# Nanobody substitutions against UPF0102 protein ED559_09600

The target is UPF0102 protein ED559_09600 from Phycisphaerales.

Target sequence: MLRFLAKDSSVGARGERTAARWLKKQGYRVMGRNVRVGVGEADIVCLAPDKKTIVIVEVKARIALKQDGPRPERNVGCRKQQKLRSVARSVARKLDLEDRPLRIDVVGIEFIENQRKPVVRHHPSAVSG

Starting nanobody, numbered sequentially along the chain: QVQLVESGGGSVQAGGSLRLSCAASGTTLSNYIMGWFRQAPGKEREGVAALLVSSGSTYYADSVKGRFTVSLDNAKNTVYLQMNSLKPEDTALYYCAAARTLNGIETDESDYEYWGQGTQVTVSA

This is the structural model for those sequences.
């Protein structure tokens, strides 16, 4: 079983699809995936269920034998946090929604071998201000 | 502020054609999905067609596929609904609507932010 040979982009793409689907089930409206702006890229851009808050979602995914290791969504580094804040502002500007609340969330996805359903952890407002 | 104004409704015999127009003002449409909805008397409003402006991707209800075509004229900031092979069951008040999006196309009716006042289409047997 050769989990080390899975490309991050392959696991990442599967994770993003899973997160987007899960967020829709939670009442979020997915406005874009893999959204590029001049200062960076957002994995998922949503409108929250309140229909007002713009949410940038960073997706962290991994494949695991069981749910007993480090969570993929632990700690978003300070540099990445600043990048995500800049991306969020640029996305809001692009949408002409700069007057709306902005939020940056993290979603962790674990694909557990021999389990149909992945483990999804949603951390609203994981990157503050 | 986005404003949408529909026109082009009217009466036509079954088998005929009409073209509805939806003129938009107050913004460019590049970050919008544009939808056409209709409501027949005594029925719930239903989605008919949609156009994701950024990609040109289109979406149609099964009941109108092959007969209706949605399109955009960027120079006029106007969305069209070309309706061919009209049937009496197409009789309804037709609405144009807009919602902000980047590249997502799944948009519930409740997500549409701006609505026109509607234009009546009546198809006689």
């Amino acid at each position: 079983m050769l989990r080390f040979l899975a490309k991050d982009s392959s696991v990442g793409a599967r994770g993003e699809r899973t997160a987007a689907r899960w967020l829709k089930k939670q009442g979020y409206r997915v406005m874009g995936r893999n959204v590029r702006v001049g200062v960076g890229e957002a994995d998922i851009v949503c409108l929250a269920p309140d229909k007002k808050t713009i949410v940038i979602v960073e997706v962290k995914a991994r494949i695991a034998l069981k749910q007993d290791g480090p969570r993929p969504e632990r700690n978003v580094g300070c540099r990445k946090q600043q990048k995500l804040r800049s991306v969020a502002r640029s996305v809001a500007r692009k949408l002409d929604l700069e007057d709306r609340p902005l939020r940056i969330d993290v979603v962790g996805i674990e694909f557990i071998e021999n389990q149909r359903k992945p483990v999804v952890r949603h951390h609203p407002s994981a990157v503050s201000g | 502020q986005v404003q949408l104004v529909e026109s082009g409704g009217g009466s036509v015999q079954a088998g005929g054609s009409l073209r509805l127009s939806c003129a938009a003002s107050g913004t460019t449409l590049s970050n919008y999905i544009m939808g056409w909805f209709r409501q027949a008397p005594g029925k719930e409003r239903e989605g008919v067609a949609a156009l994701l402006v950024s990609s040109g991707s289109t979406y149609y209800a099964d009941s109108v596929k092959g007969r209706f075509t949605v399109s955009l004229d960027n120079a006029k900031n106007t969305v069209y609904l070309q309706m061919n092979s009209l049937k009496p069951e197409d009789t309804a008040l037709y609405y144009c609507a807009a919602a902000r999006t980047l590249n997502g196309i799944e948009t519930d009716e409740s997500d549409y932010e701006y609505w026109g006042q509607g234009t009546q289409v009546t198809v006689s047997a």

All structures and outcomes here are computed predictions, untested by experiment.

## Trial 1: arginine 100 to tyrosine, threonine 107 to valine, serine 110 to glutamate

In the starting design, the first reference, binder Arg100 lies against target Leu95 and Leu97 and hydrogen-bonds to Arg29 and the Leu95 and Asp96 backbones. Binder Thr107 hydrogen-bonds to target Arg29, while Ser110 grazes target Lys51.

The variant is predicted to bind far less tightly than the reference. No reliable pose emerges. Losing the arginine's contacts may contribute, but the three effects cannot be separated.

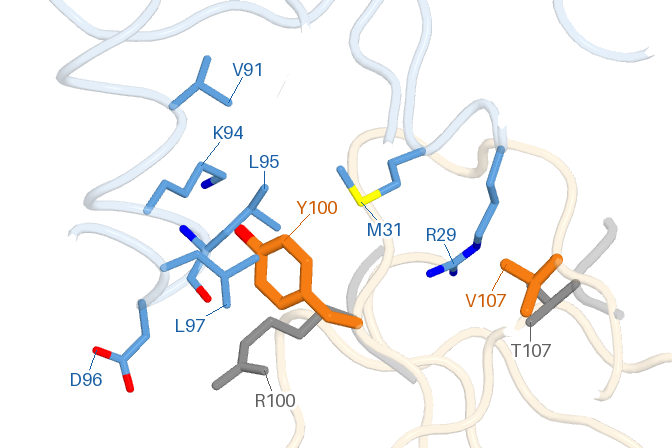
Arginine 100 to tyrosine and threonine 107 to valine overlaid on the reference pose, with old side chains gray, new ones orange and target residues, including Arg29 and Leu95, blue. The close-ups each come from a single predicted structure, whose polar contacts are dashed; the text counts only contacts that most of the models share.

## Trial 2: isoleucine 33 to tryptophan

Binder Ile33, in CDR1, only brushes target Arg29. Tryptophan appears strongly detrimental to predicted binding. The nanobody has no convincing placement, possibly because the large ring crowds its binding loops.

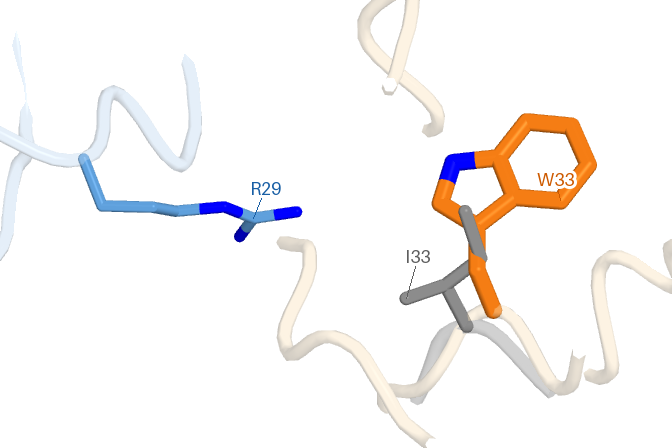
Isoleucine 33 to tryptophan, with target Arg29.

## Trial 3: arginine 100 to leucine

Binder Arg100, in CDR3, contacts target Leu95 through Leu97 but sits near the like-charged target Arg100. Leucine registers as a predicted regression from the reference. Its pose is uncertain. Arginine's reach and hydrogen bonds probably outweigh any charge repulsion.

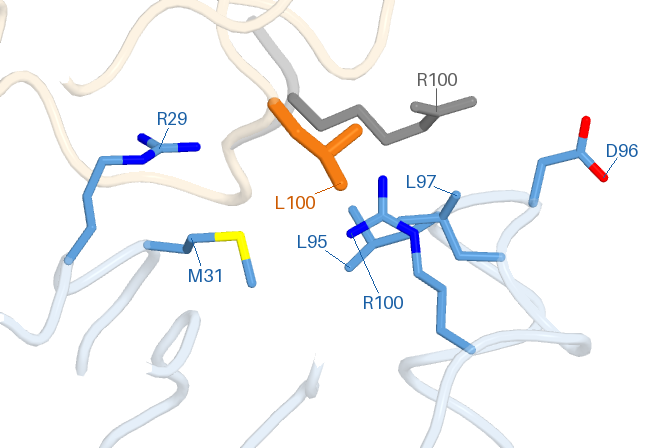
Arginine 100 to leucine, with target Leu95, Asp96, Leu97 and Arg100.

## Trial 4: asparagine 103 to glutamate, aspartate 111 to asparagine, glutamate 113 to serine

Binder Asn103 rests on target Gly32 and hydrogen-bonds to the flanking Met31 and Arg33 backbones. Binder Asp111 and Glu113 form salt bridges with target Lys51 and Arg100, respectively.

The modelled complex holds together far less tightly than the reference. Its geometry is unresolved, plausibly because both salt bridges are removed while a strand contact is disturbed.

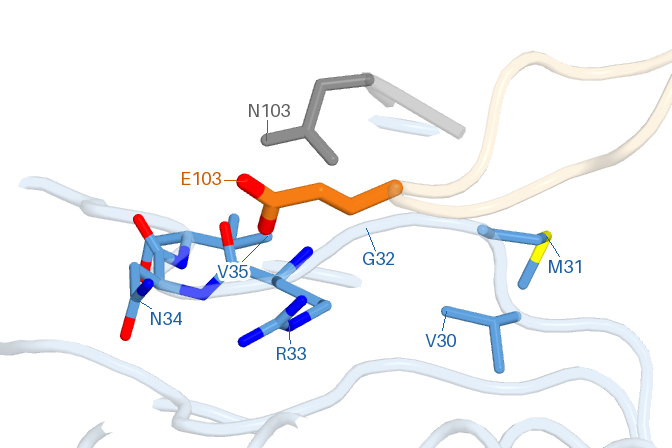
Asparagine 103 to glutamate on the reference pose, with target Met31, Gly32 and Arg33.

## Trial 5: threonine 101 to leucine

Binder Thr101 hydrogen-bonds to the backbone of target Met31. Leucine appears inconsequential for predicted binding and is not kept.

It packs against target Met31, and binder Asp108 and Asp111 gain salt bridges to target Lys24. Binder Arg100 and Asn103 lose hydrogen bonds to the target backbone, so gains and losses may cancel.

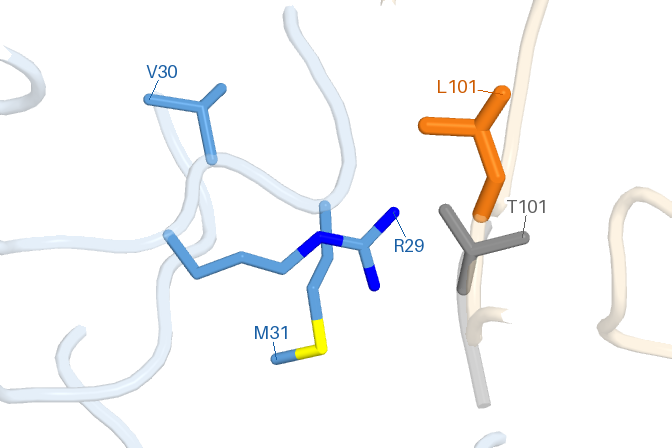
Threonine 101 to leucine, with target Arg29, Val30 and Met31.

## Trial 6: leucine 102 to arginine, asparagine 103 to aspartate, glycine 104 to tyrosine

All three original CDR3 residues pair backbone to backbone with target Met31. Binder Leu102 also nestles among target Val35, Val45, Lys94 and Leu95.

The combination is a large predicted regression from the reference. It yields no dependable pose. A charge in that mostly nonpolar pocket is one likely cost.

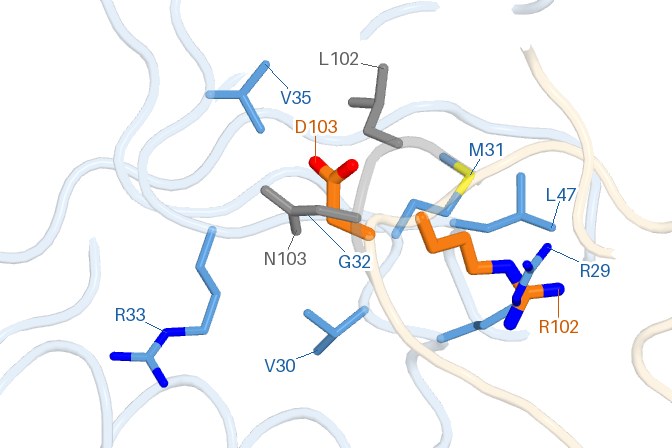
Leucine 102 to arginine and asparagine 103 to aspartate on the reference pose, with target Met31 and Val35.

## Trial 7: asparagine 103 to serine, serine 110 to proline, glutamate 113 to methionine

Binder Asn103 follows the target strand at Gly32, Ser110 skims target Lys51, and Glu113 pairs with target Arg100.

This variant is expected to bind far less tightly than the reference. It cannot be placed reliably. Shorter reach, a constrained backbone and a lost charge could each contribute.

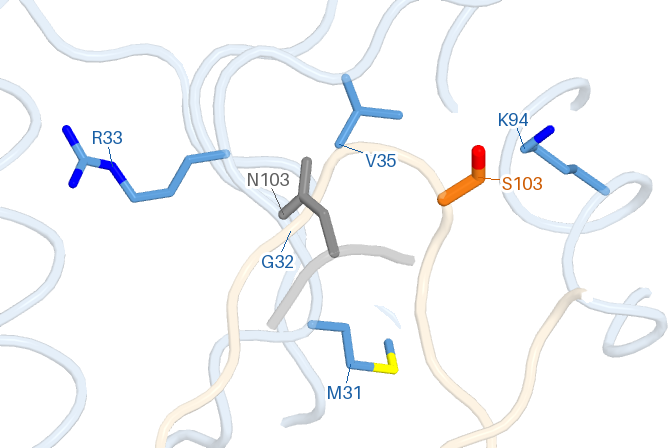
Asparagine 103 to serine on the reference pose, with target Met31, Gly32 and Arg33.

## Trial 8: leucine 52 to isoleucine, arginine 100 to proline, glycine 104 to leucine

Binder Leu52, in CDR2, has no consistent target contact. The backbones of binder Arg100 and Gly104 hydrogen-bond to target Arg29 and Met31, respectively.

The set appears strongly detrimental to computed binding. No trustworthy pose results. Proline may distort CDR3, besides removing arginine's side-chain contacts.

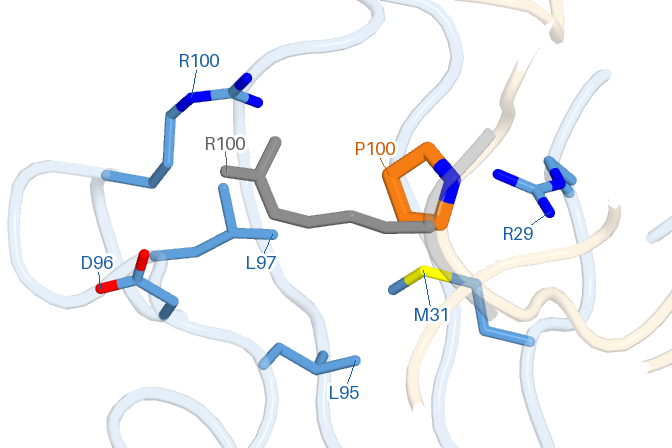
Arginine 100 to proline on the reference pose, with target Arg29, Leu95 and Leu97.

## Trial 9: asparagine 31 to tyrosine, glycine 104 to tryptophan, serine 110 to lysine

Binder Asn31, in CDR1, hydrogen-bonds to the backbone of target Lys94. Binder Gly104 pairs with target Met31, and Ser110 lightly touches target Lys51.

The result is a large predicted improvement and becomes the reference. Binder Tyr31 packs against and hydrogen-bonds to target Lys94, Trp104 covers target Ala20, Val30, Met31 and Arg33, and Lys110 has no lasting partner. Binder Leu102 reaches target Val91, and salt bridges rearrange, with binder Glu113 gaining target Arg29. The added packing probably helps, though no substitution is isolated.

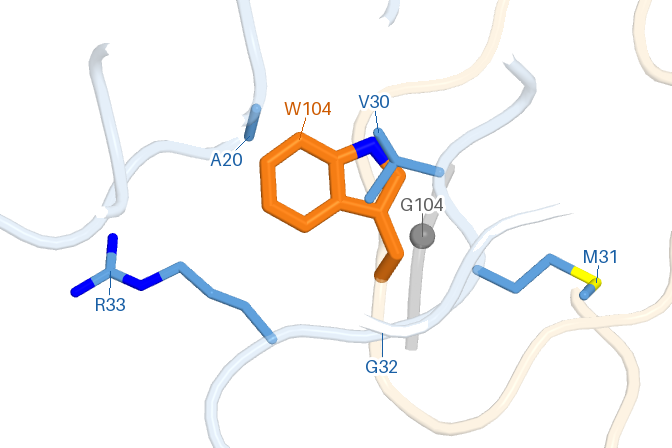
Glycine 104 to tryptophan, with target Ala20, Val30, Met31 and Arg33.

## Trial 10: tyrosine 31 to isoleucine, leucine 102 to phenylalanine, aspartate 108 to leucine

Binder Tyr31 leans on target Lys94, Leu102 fills the nonpolar pocket, and Asp108 forms a salt bridge with target Lys24.

The modelled complex is far weaker than the reference. Its arrangement is uncertain. Phenylalanine may overfill the pocket, and the other substitutions remove polar contacts.

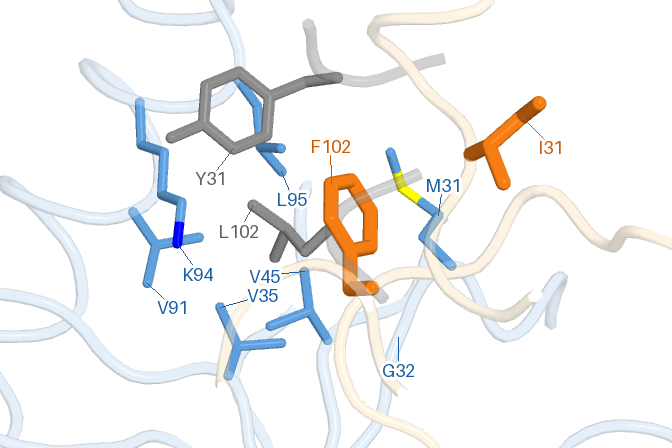
Leucine 102 to phenylalanine and tyrosine 31 to isoleucine, with target Val35, Val91 and Lys94.

## Trial 11: tyrosine 59 to arginine, threonine 101 to valine, glutamate 106 to threonine

Binder Tyr59, in CDR2, touches target Leu2 and Phe4. Binder Thr101 hydrogen-bonds to target Met31, and Glu106 pairs with target Arg3.

The substitutions appear inconsequential for predicted binding and are dropped. Binder Arg59 and Thr106 make no persistent contact, Val101 only grazes the target, and Asp111 gains a salt bridge to target Lys24. The lost contacts with the target's N-terminus may be worth little.

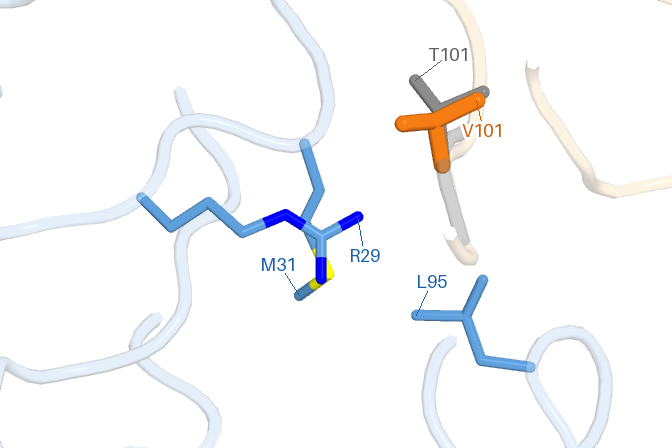
Threonine 101 to valine, with target Arg29, Met31 and Leu95.

## Trial 12: alanine 99 to glutamine, leucine 102 to valine, isoleucine 105 to tryptophan

Binder Ala99 brushes target Arg29, Leu102 occupies the pocket, and Ile105 rests on target Phe4.

This set marks a large computed regression from the reference. No clear pose forms. Valine may underfill the pocket, or the two larger side chains may crowd CDR3.

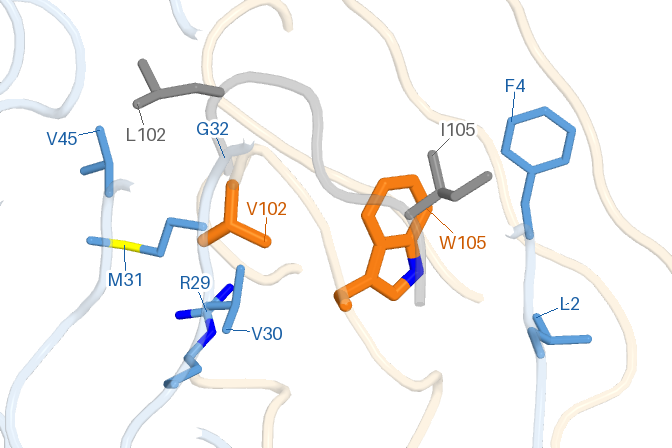
Leucine 102 to valine and isoleucine 105 to tryptophan on the reference pose, with target Phe4, Met31 and Val45.

## Trial 13: serine 54 to arginine, tryptophan 104 to glutamate, glutamate 106 to proline

Binder Ser54, in CDR2, has no regular target partner. Binder Trp104 covers target Ala20 and the Met31 strand, and Glu106 pairs with target Arg3.

The variant is predicted to bind more tightly than the reference and replaces it. Binder Glu104 lies along target Val30, Met31 and Arg33 and restores the backbone hydrogen bond to Met31. Binder Arg54 and Pro106 make no stable target contact. Glutamate may suit the positive target Arg33, and proline may stiffen the loop, but their shares are unknown.

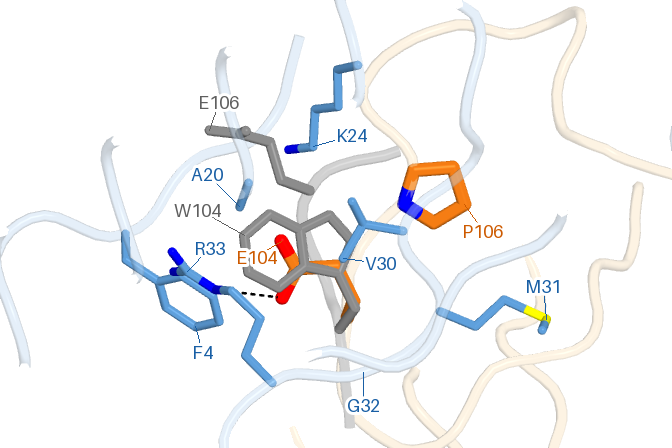
Tryptophan 104 to glutamate and glutamate 106 to proline, with target Val30, Met31 and Arg33.

## Trial 14: leucine 102 to serine

Binder Leu102 sits among target Val35, Val45, Val91 and Leu95. Serine appears strongly detrimental to predicted binding. This substitution alone leaves no credible pose, probably because a small polar side chain cannot fill the hydrophobic pocket.

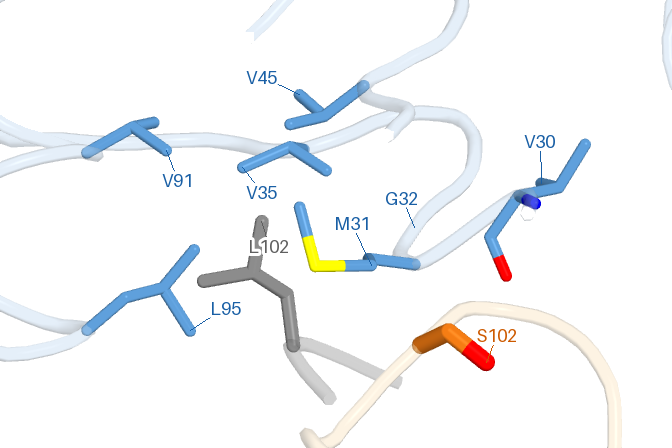
Leucine 102 to serine on the reference pose, with target Val35, Val45, Val91 and Leu95.

## Trial 15: isoleucine 33 to valine

Binder Ile33 has no sustained target contact in the current reference. Valine is a predicted improvement and is kept. It makes no steady contact either, and binder Glu104 loses its backbone hydrogen bond to target Met31. The contacts do not explain the gain.

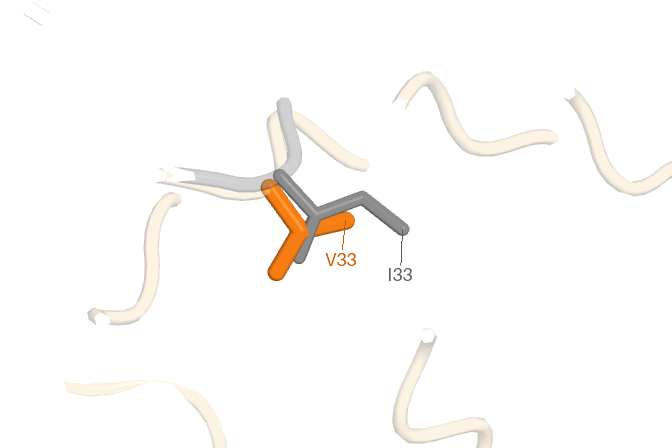
Isoleucine 33 to valine, with no target residue near enough to draw.

## Resulting design

The best design overall combines the substitutions of trials 9, 13 and 15, carrying Tyr31, Val33, Arg54, Glu104, Pro106 and Lys110. Its predicted binding is far better than the starting design's.

Final sequence: QVQLVESGGGSVQAGGSLRLSCAASGTTLSYYVMGWFRQAPGKEREGVAALLVRSGSTYYADSVKGRFTVSLDNAKNTVYLQMNSLKPEDTALYYCAAARTLNEIPTDEKDYEYWGQGTQVTVSA

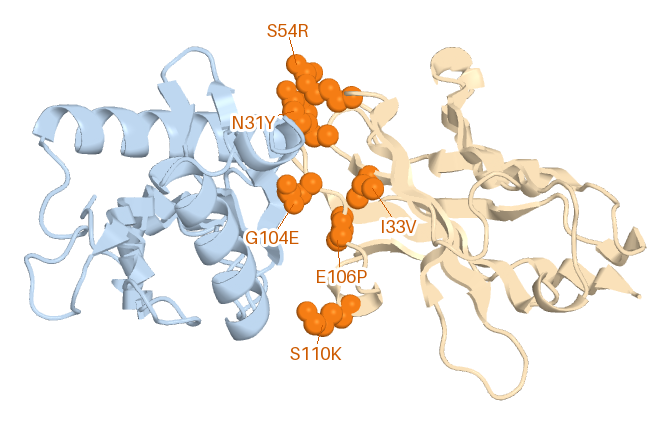
The final complex, with the target pale blue, the binder pale orange and substituted side chains as orange spheres.

## What the target wants from a binder

The predictions favor a CDR3 that pairs its backbone with the target strand around Met31. The best-supported binder side chains are Leu102, filling the pocket of target Val35, Val45, Val91 and Leu95, and Arg100, reaching target Leu95 and Leu97. Binder position 33 does best with the small valine.

Evidence from combined substitutions is less direct. It supports binder Asn103 on the strand, Tyr31 against target Lys94, and glutamates at binder positions 104 and 113, which end up in salt bridges with target Arg33 and Arg29. Binder position 101 tolerates leucine or valine.

The predictions disfavor tryptophan at binder position 33 and replacing Arg100 or Leu102. Every variant altering binder Asn103 also fares far worse, though always alongside other substitutions.